Researcher: The target is the Restriction endonuclease type IV Mrr domain-containing protein from Aquibacillus halophilus, possibly just one domain of it: MMFSKKLDSFFKRHYPQKKEPIINEIDQMNEAEFKELLYHLFKQKGYYVKYISNSNDRGADLFLSRGNDKVVVQAIHNYDNIEISVVNEIASVADYYKANDKWIITNRHFTEAATLQANKKRVRLINQDELLLLLKAYNTAKIKIKDKVMEVNKGQN

The starting design is a 63-residue minibinder: MTEAEKRELRRRLMEAAREHFEKRGVSKERWESFAQGYYEVALEEEDMTVEEIVAHMKRKFSQ

What is the site like?

Modeller: One target helix presents L7, F10 and F11, with K6, D8 and H14 alongside and M2, S4 and Y15 in the adjoining loops. A second stretch supplies R124, E130, L133 and L134. All the structures are computed, and each change in binding is a prediction model's assessment of the interface, with nothing measured.

Researcher: What happens with the binder substitutions R30E, D47E and H56R?

Modeller: Predicted affinity stays about the same. The mutant reverses a charge in helix 2, lengthens an acidic loop residue and puts arginine in helix 3. Neither it nor the start can be placed reliably on the target, and the start remains the working design.

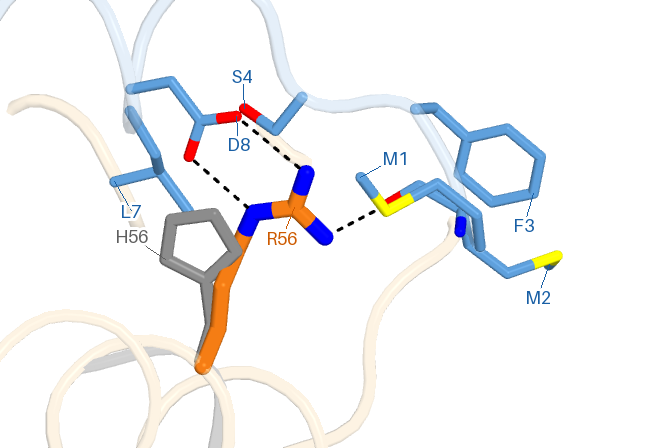
H56R is shown with target residues M2, S4, L7 and D8, with the old side chain gray, the new one orange and the target's residues blue. Dashes in these pictures mark polar contacts in a single prediction; the description keeps to bonds found in a majority of the models.

Researcher: And F34H, D47Y and K60V?

Modeller: Predicted affinity decreases. Position 34 in helix 2 becomes more polar, while the loop and helix 3 each lose a charge. With no dependable binding position, contacts cannot explain the drop.

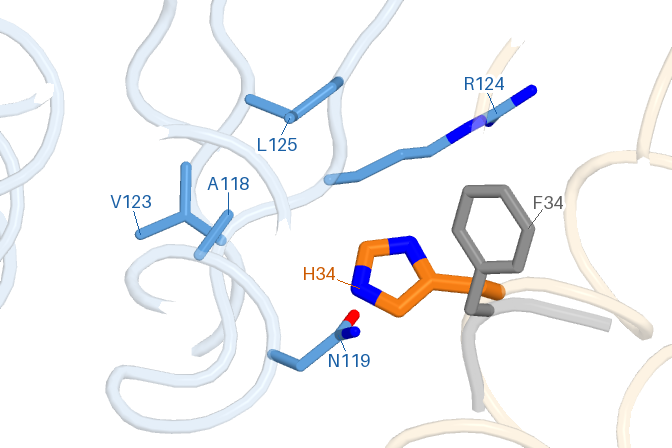
F34H appears with target residues V123, R124 and L125.

Researcher: What about R30E, E52D and F61L?

Modeller: There is no appreciable change in predicted affinity. Besides the charge reversal, helix 3 gets a shorter acid and trades a ring for leucine. The placement is still uncertain, and nothing is kept.

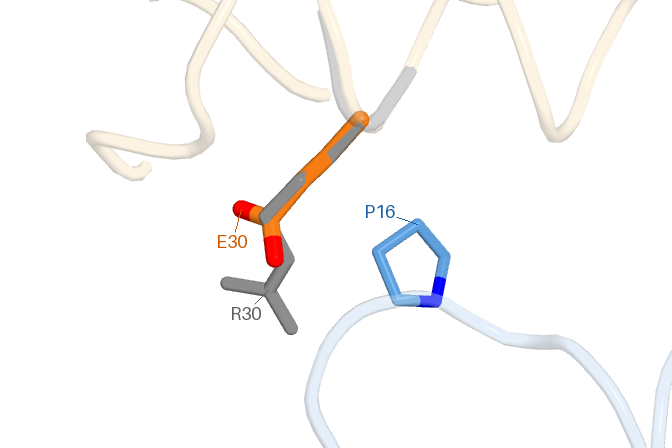
R30E is drawn with target P16.

Researcher: How does E44D with F61Q fare?

Modeller: The pair decreases predicted affinity. It shortens an acid in helix 2 and makes position 61 polar. Losing hydrophobic surface might matter, but there is no trustworthy complex to support that.

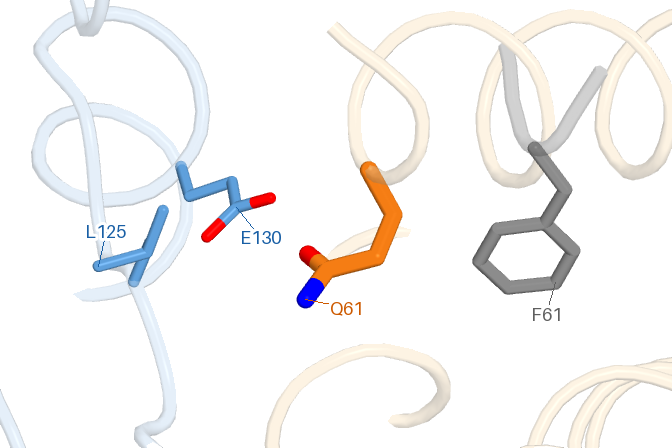
F61Q is shown with target L125 and E130.

Researcher: Suppose the mutant carries E44L and A55L.

Modeller: Predicted affinity falls. The leucines add hydrophobic bulk to helices 2 and 3, yet the binder still finds no definite place on the target.

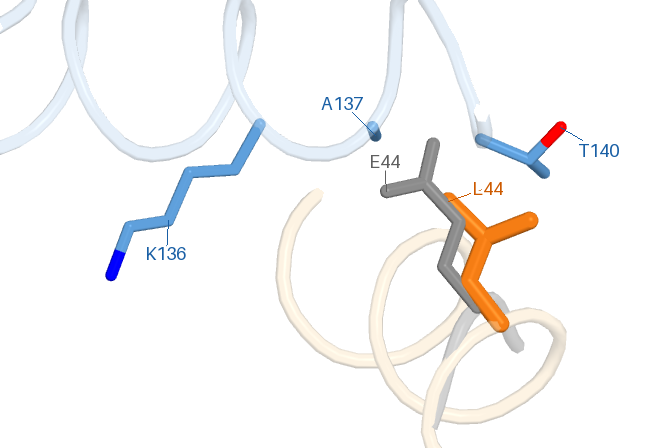
E44L appears with target K136, A137 and T140.

Researcher: What do G25P, V41Y and M48E do?

Modeller: They decrease predicted affinity. Proline restricts one loop, glutamate charges another, and tyrosine enlarges a side chain in helix 2. The modelled complex is too uncertain to single out a cause.

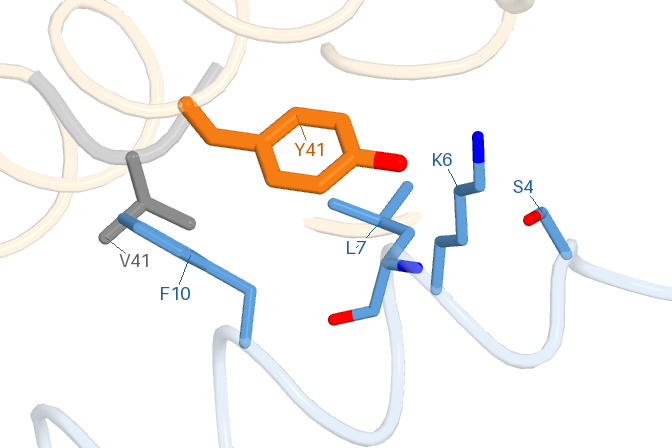
V41Y is drawn with target S4, K6, L7 and F10.

Researcher: And F21T, E45H and K60Y?

Modeller: Predicted affinity is lower than for the start. Helix 1 loses an aromatic ring, a loop loses an acid and helix 3 gains a ring, again without reliable contacts to interpret.

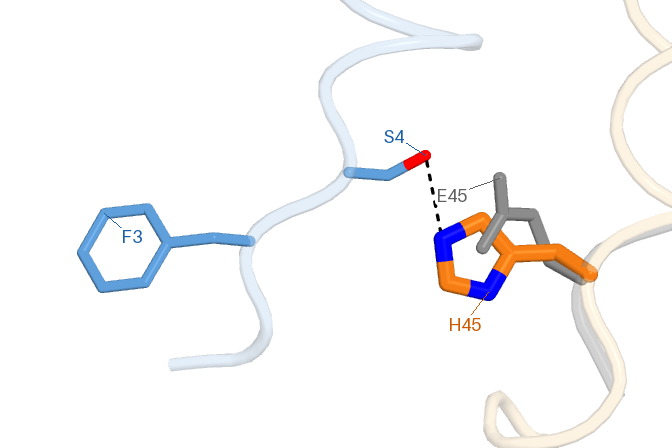
E45H is shown with target F3 and S4.

Researcher: What if K60Y comes with G37L?

Modeller: That also decreases predicted affinity. Leucine adds bulk in helix 2 where glycine has no side chain, and the binding position stays unresolved. Both mutants with K60Y do worse, but neither isolates it.

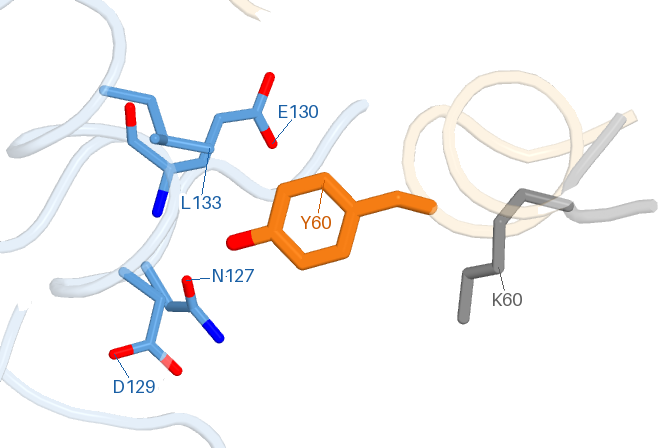
K60Y appears with target N127, D129, E130 and L133.

Researcher: How about K58R and F61L?

Modeller: Predicted affinity increases, and this mutant becomes the working design. The binder now has a well-defined position, with its L61 in helix 3 resting against target F11 and Y15. Binder R58 makes no consistent contact with the target. Leucine may fit those rings better than phenylalanine does, but it cannot take sole credit, and F61L brings no gain when combined with R30E and E52D.

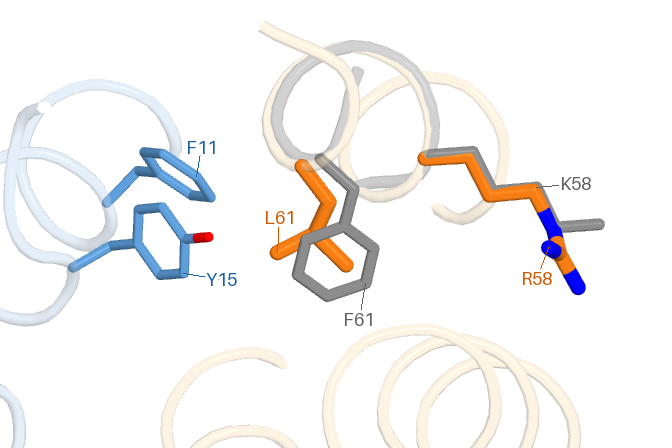
F61L and K58R are drawn with target F11 and Y15.

Researcher: From there, what do A42T and E52D give?

Modeller: A large decrease in predicted affinity, and the placement becomes uncertain. In the working design, A42 in helix 2 just grazes target L7, and E52 lies against target M2. Branched threonine may suit that helix poorly, and the shorter aspartate may offer the methionine less surface.

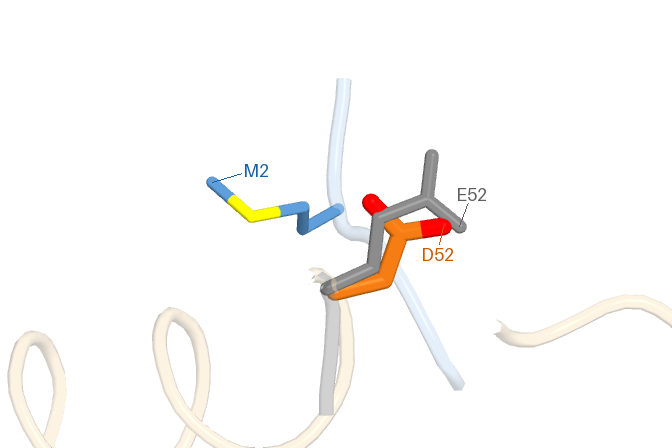
E52D is shown with target M2.

Researcher: What about M57F with K60G?

Modeller: Predicted affinity drops sharply. Binder M57, in helix 3, has no persistent target contact, whereas K60 forms a salt bridge with target D8 and lies along F11. Glycine can do neither, which could matter in this background. However, the mutant has no reliable placement, and the two effects cannot be separated.

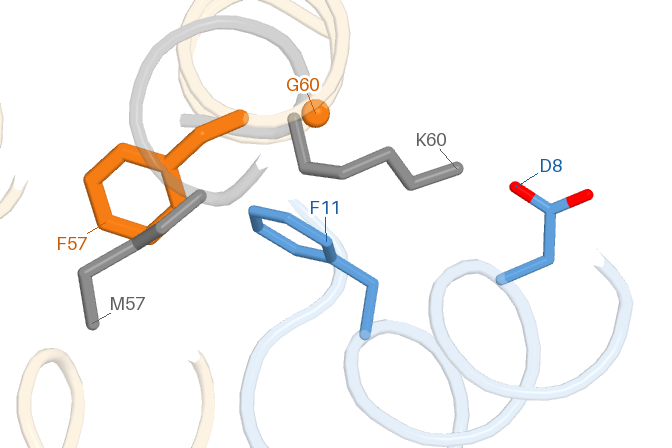
K60G and M57F appear with target D8 and F11.

Researcher: And the loop substitutions S27A and E45R?

Modeller: Together they decrease predicted affinity. Binder S27 hydrogen-bonds to target E130 through both side chain and backbone, while E45 hydrogen-bonds to target S4 and touches L7. Alanine lacks the hydroxyl, and arginine may bring positive charge near target K6. Either could contribute, though the new contacts are uncertain.

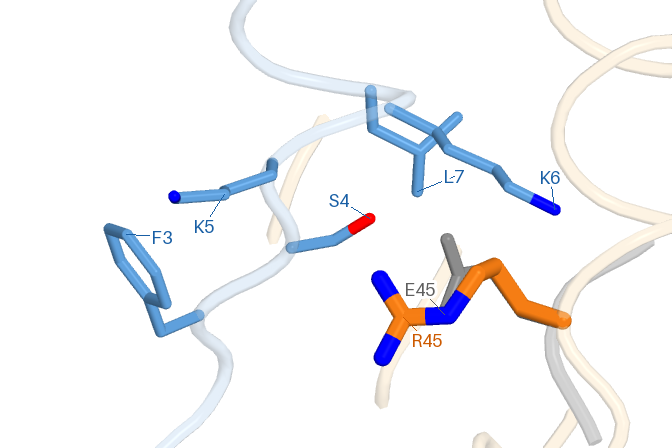
E45R is drawn with target S4, K5, K6 and L7.

Researcher: What do R30E and H56R do in this working design?

Modeller: Predicted affinity goes down, and the binder loses its defined position. Its R30 lies against target E130, L133 and L134, though close to the like charge of target K45. Its H56 touches target L7 and hydrogen-bonds to D8. A glutamate at 30 might be repelled by target E130, and arginine might not fit where the compact histidine sits.

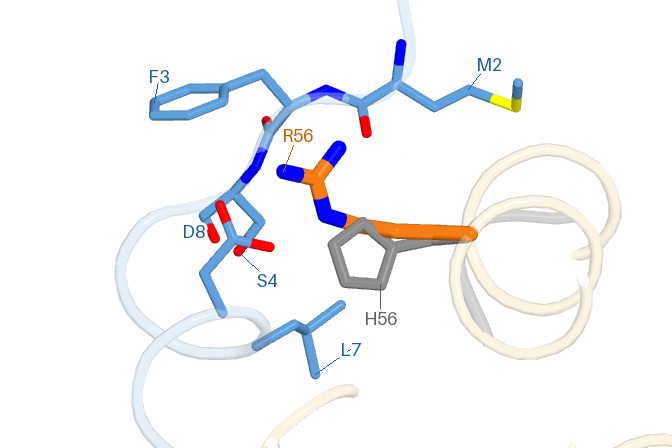
H56R is shown with target M2, S4, L7 and D8.

Researcher: How does the mutant with Y38I, E44L and L61A behave?

Modeller: Its predicted affinity decreases greatly, with no dependable complex. Binder Y38 in helix 2 covers target L7, F10 and F11, E44 forms a salt bridge with target K6, and L61 meets target F11 and Y15. Shrinking two hydrophobic side chains while removing the charge probably weakens several parts of the interface at once.

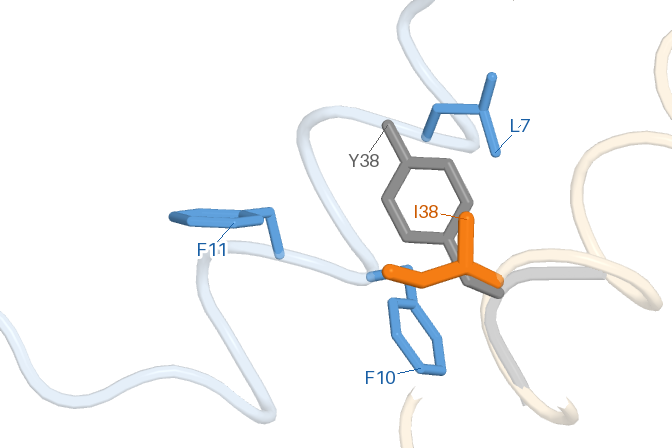
Y38I appears with target L7, F10 and F11.

Researcher: What about F21L, R30K and L61F?

Modeller: Predicted affinity decreases. Binder F21 sits against target Y15 and L133, and leucine may span them less well. Lysine keeps the charge at 30 with a different shape, and position 61 returns to phenylalanine. The result fits a preference for L61, but the mutant's contacts are unresolved and any of the three could be responsible.

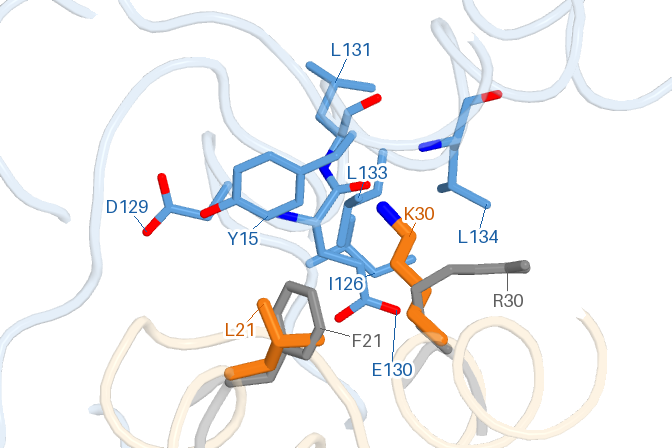
R30K and F21L are drawn with target Y15, E130, L133 and L134.

Researcher: And S27N, F34G and E52N?

Modeller: Predicted affinity falls steeply, leaving no clear placement. Binder F34 nestles among target F10, F11, H14 and Y15. Glycine removes that ring and tends to loosen a helix, making it a plausible cause. The asparagines may also disturb the hydrogen bonds to target E130 and the contact with M2.

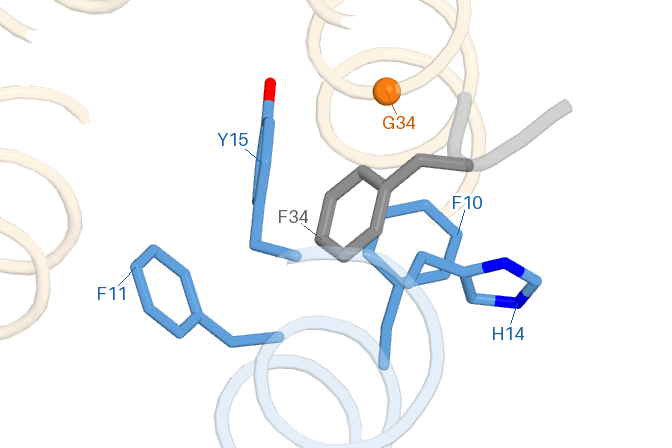
F34G is shown with target F10, F11, H14 and Y15.

Researcher: What comes of R30S with K60G?

Modeller: A large increase in predicted affinity, so both enter the working design. Binder S30 hydrogen-bonds to target R124 and E130. It gives up arginine's contacts with target L133 and L134, but also removes a positive charge near target K45, so a small hydroxyl seems to suit this charged patch. Binder G60 loses the salt bridge to target D8 and only brushes F11 and Y15.

Elsewhere, binder F34 gains contact with target L133, H56 reaches target F11, and L61 gains a backbone hydrogen bond to target Y15, while binder V26 loses touch with L133. Removing two long side chains may let the helices settle differently. Since K60G also occurs in a much poorer mutant, R30S is the likelier driver, although it never appears alone.

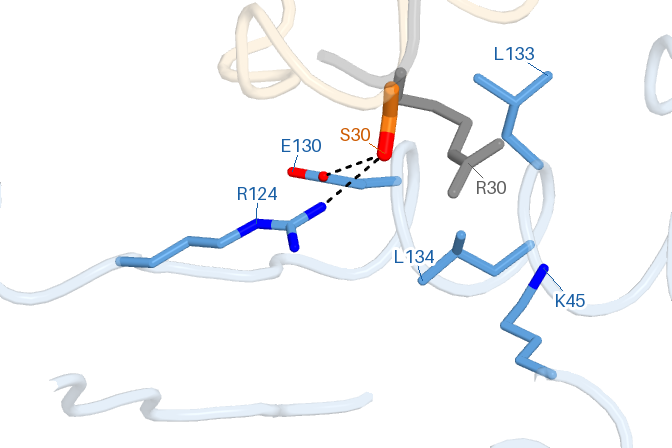
R30S appears with target K45, R124, E130, L133 and L134.

Researcher: How do K28R, M57F and S62A fare?

Modeller: Predicted affinity increases, and all three are carried forward. Binder M57 only skims target F11 in the working design, whereas F57 packs against it. Positions 28 and 62 have no lasting target contact before or after, and binder H56 loses some packing against target D8. The added ring contact is a plausible explanation, though not an isolated one. F57 and G60 now coexist despite their poor showing together earlier, which suggests that their effect depends on other residues, perhaps S30.

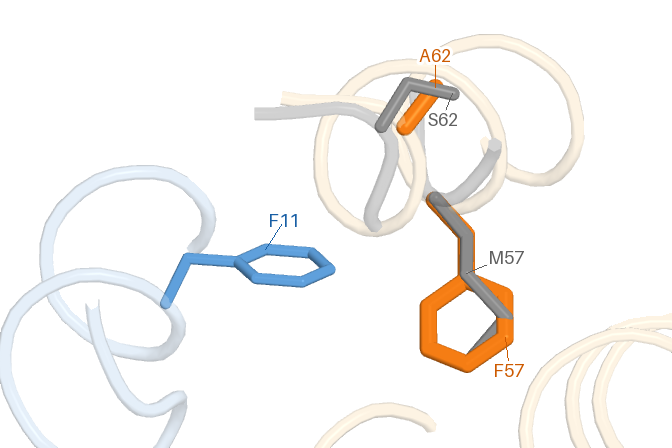
M57F and S62A are drawn with target F11.

Researcher: And E29D with E45V?

Modeller: Predicted affinity is essentially unchanged, so the working design stays. Binder E29 in helix 2 forms a salt bridge with target R124, which the shorter aspartate hardly reaches. Valine at 45 keeps the contact with target L7 but loses the hydrogen bond to S4. Those polar contacts may add little here, or something the contacts do not reveal may offset their loss.

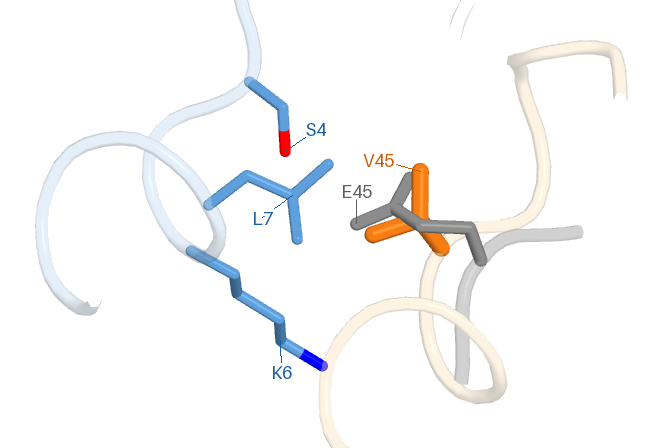
E45V is shown with target S4, K6 and L7.

Researcher: Which design comes out best overall?

Modeller: The one carrying K28R, R30S, M57F, K58R, K60G, F61L and S62A. Its predicted affinity is far above that of the start, and its interface is modelled with confidence. Its sequence is: MTEAEKRELRRRLMEAAREHFEKRGVSRESWESFAQGYYEVALEEEDMTVEEIVAHFRRGLAQ

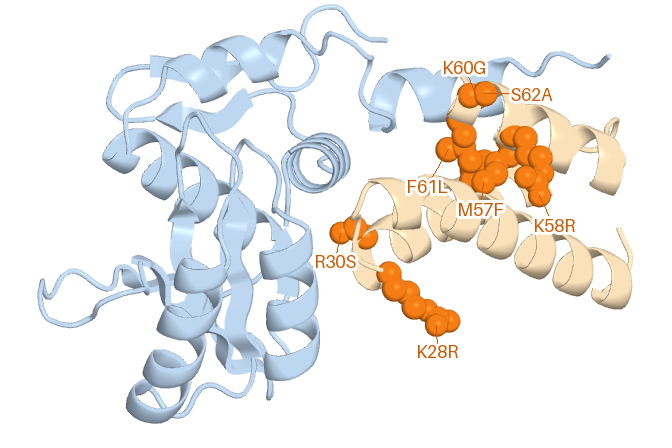
The whole final complex is shown with the target pale blue, the binder pale orange and the side chains that differ from the start as orange spheres.

Researcher: So what does this target want from a binder?

Modeller: The predictions favor hydrophobic cover over target L7, F10, F11, Y15 and L133. The binder provides it with aromatic rings at 21, 34, 38 and 57 and leucine at 61, helped by V41 and M48. Binder H56 joins that packing while hydrogen-bonding to target D8.

Around this patch, they favor small hydrogen-bonding side chains facing target R124 and E130, as binder S27 and S30 are. At the other edge, binder E44 pairs with target K6 and binder E52 rests on target M2. Binder positions 29 and 45 look more forgiving, accepting aspartate and valine together.

The predictions argue against shrinking binder F21, F34, Y38 or L61, against a long charged side chain at 30, and against arginine at 45 or 56. Each of these preferences is inferred from substitutions made in groups, and as positions 57 and 60 show, the same residues can fare very differently in another background.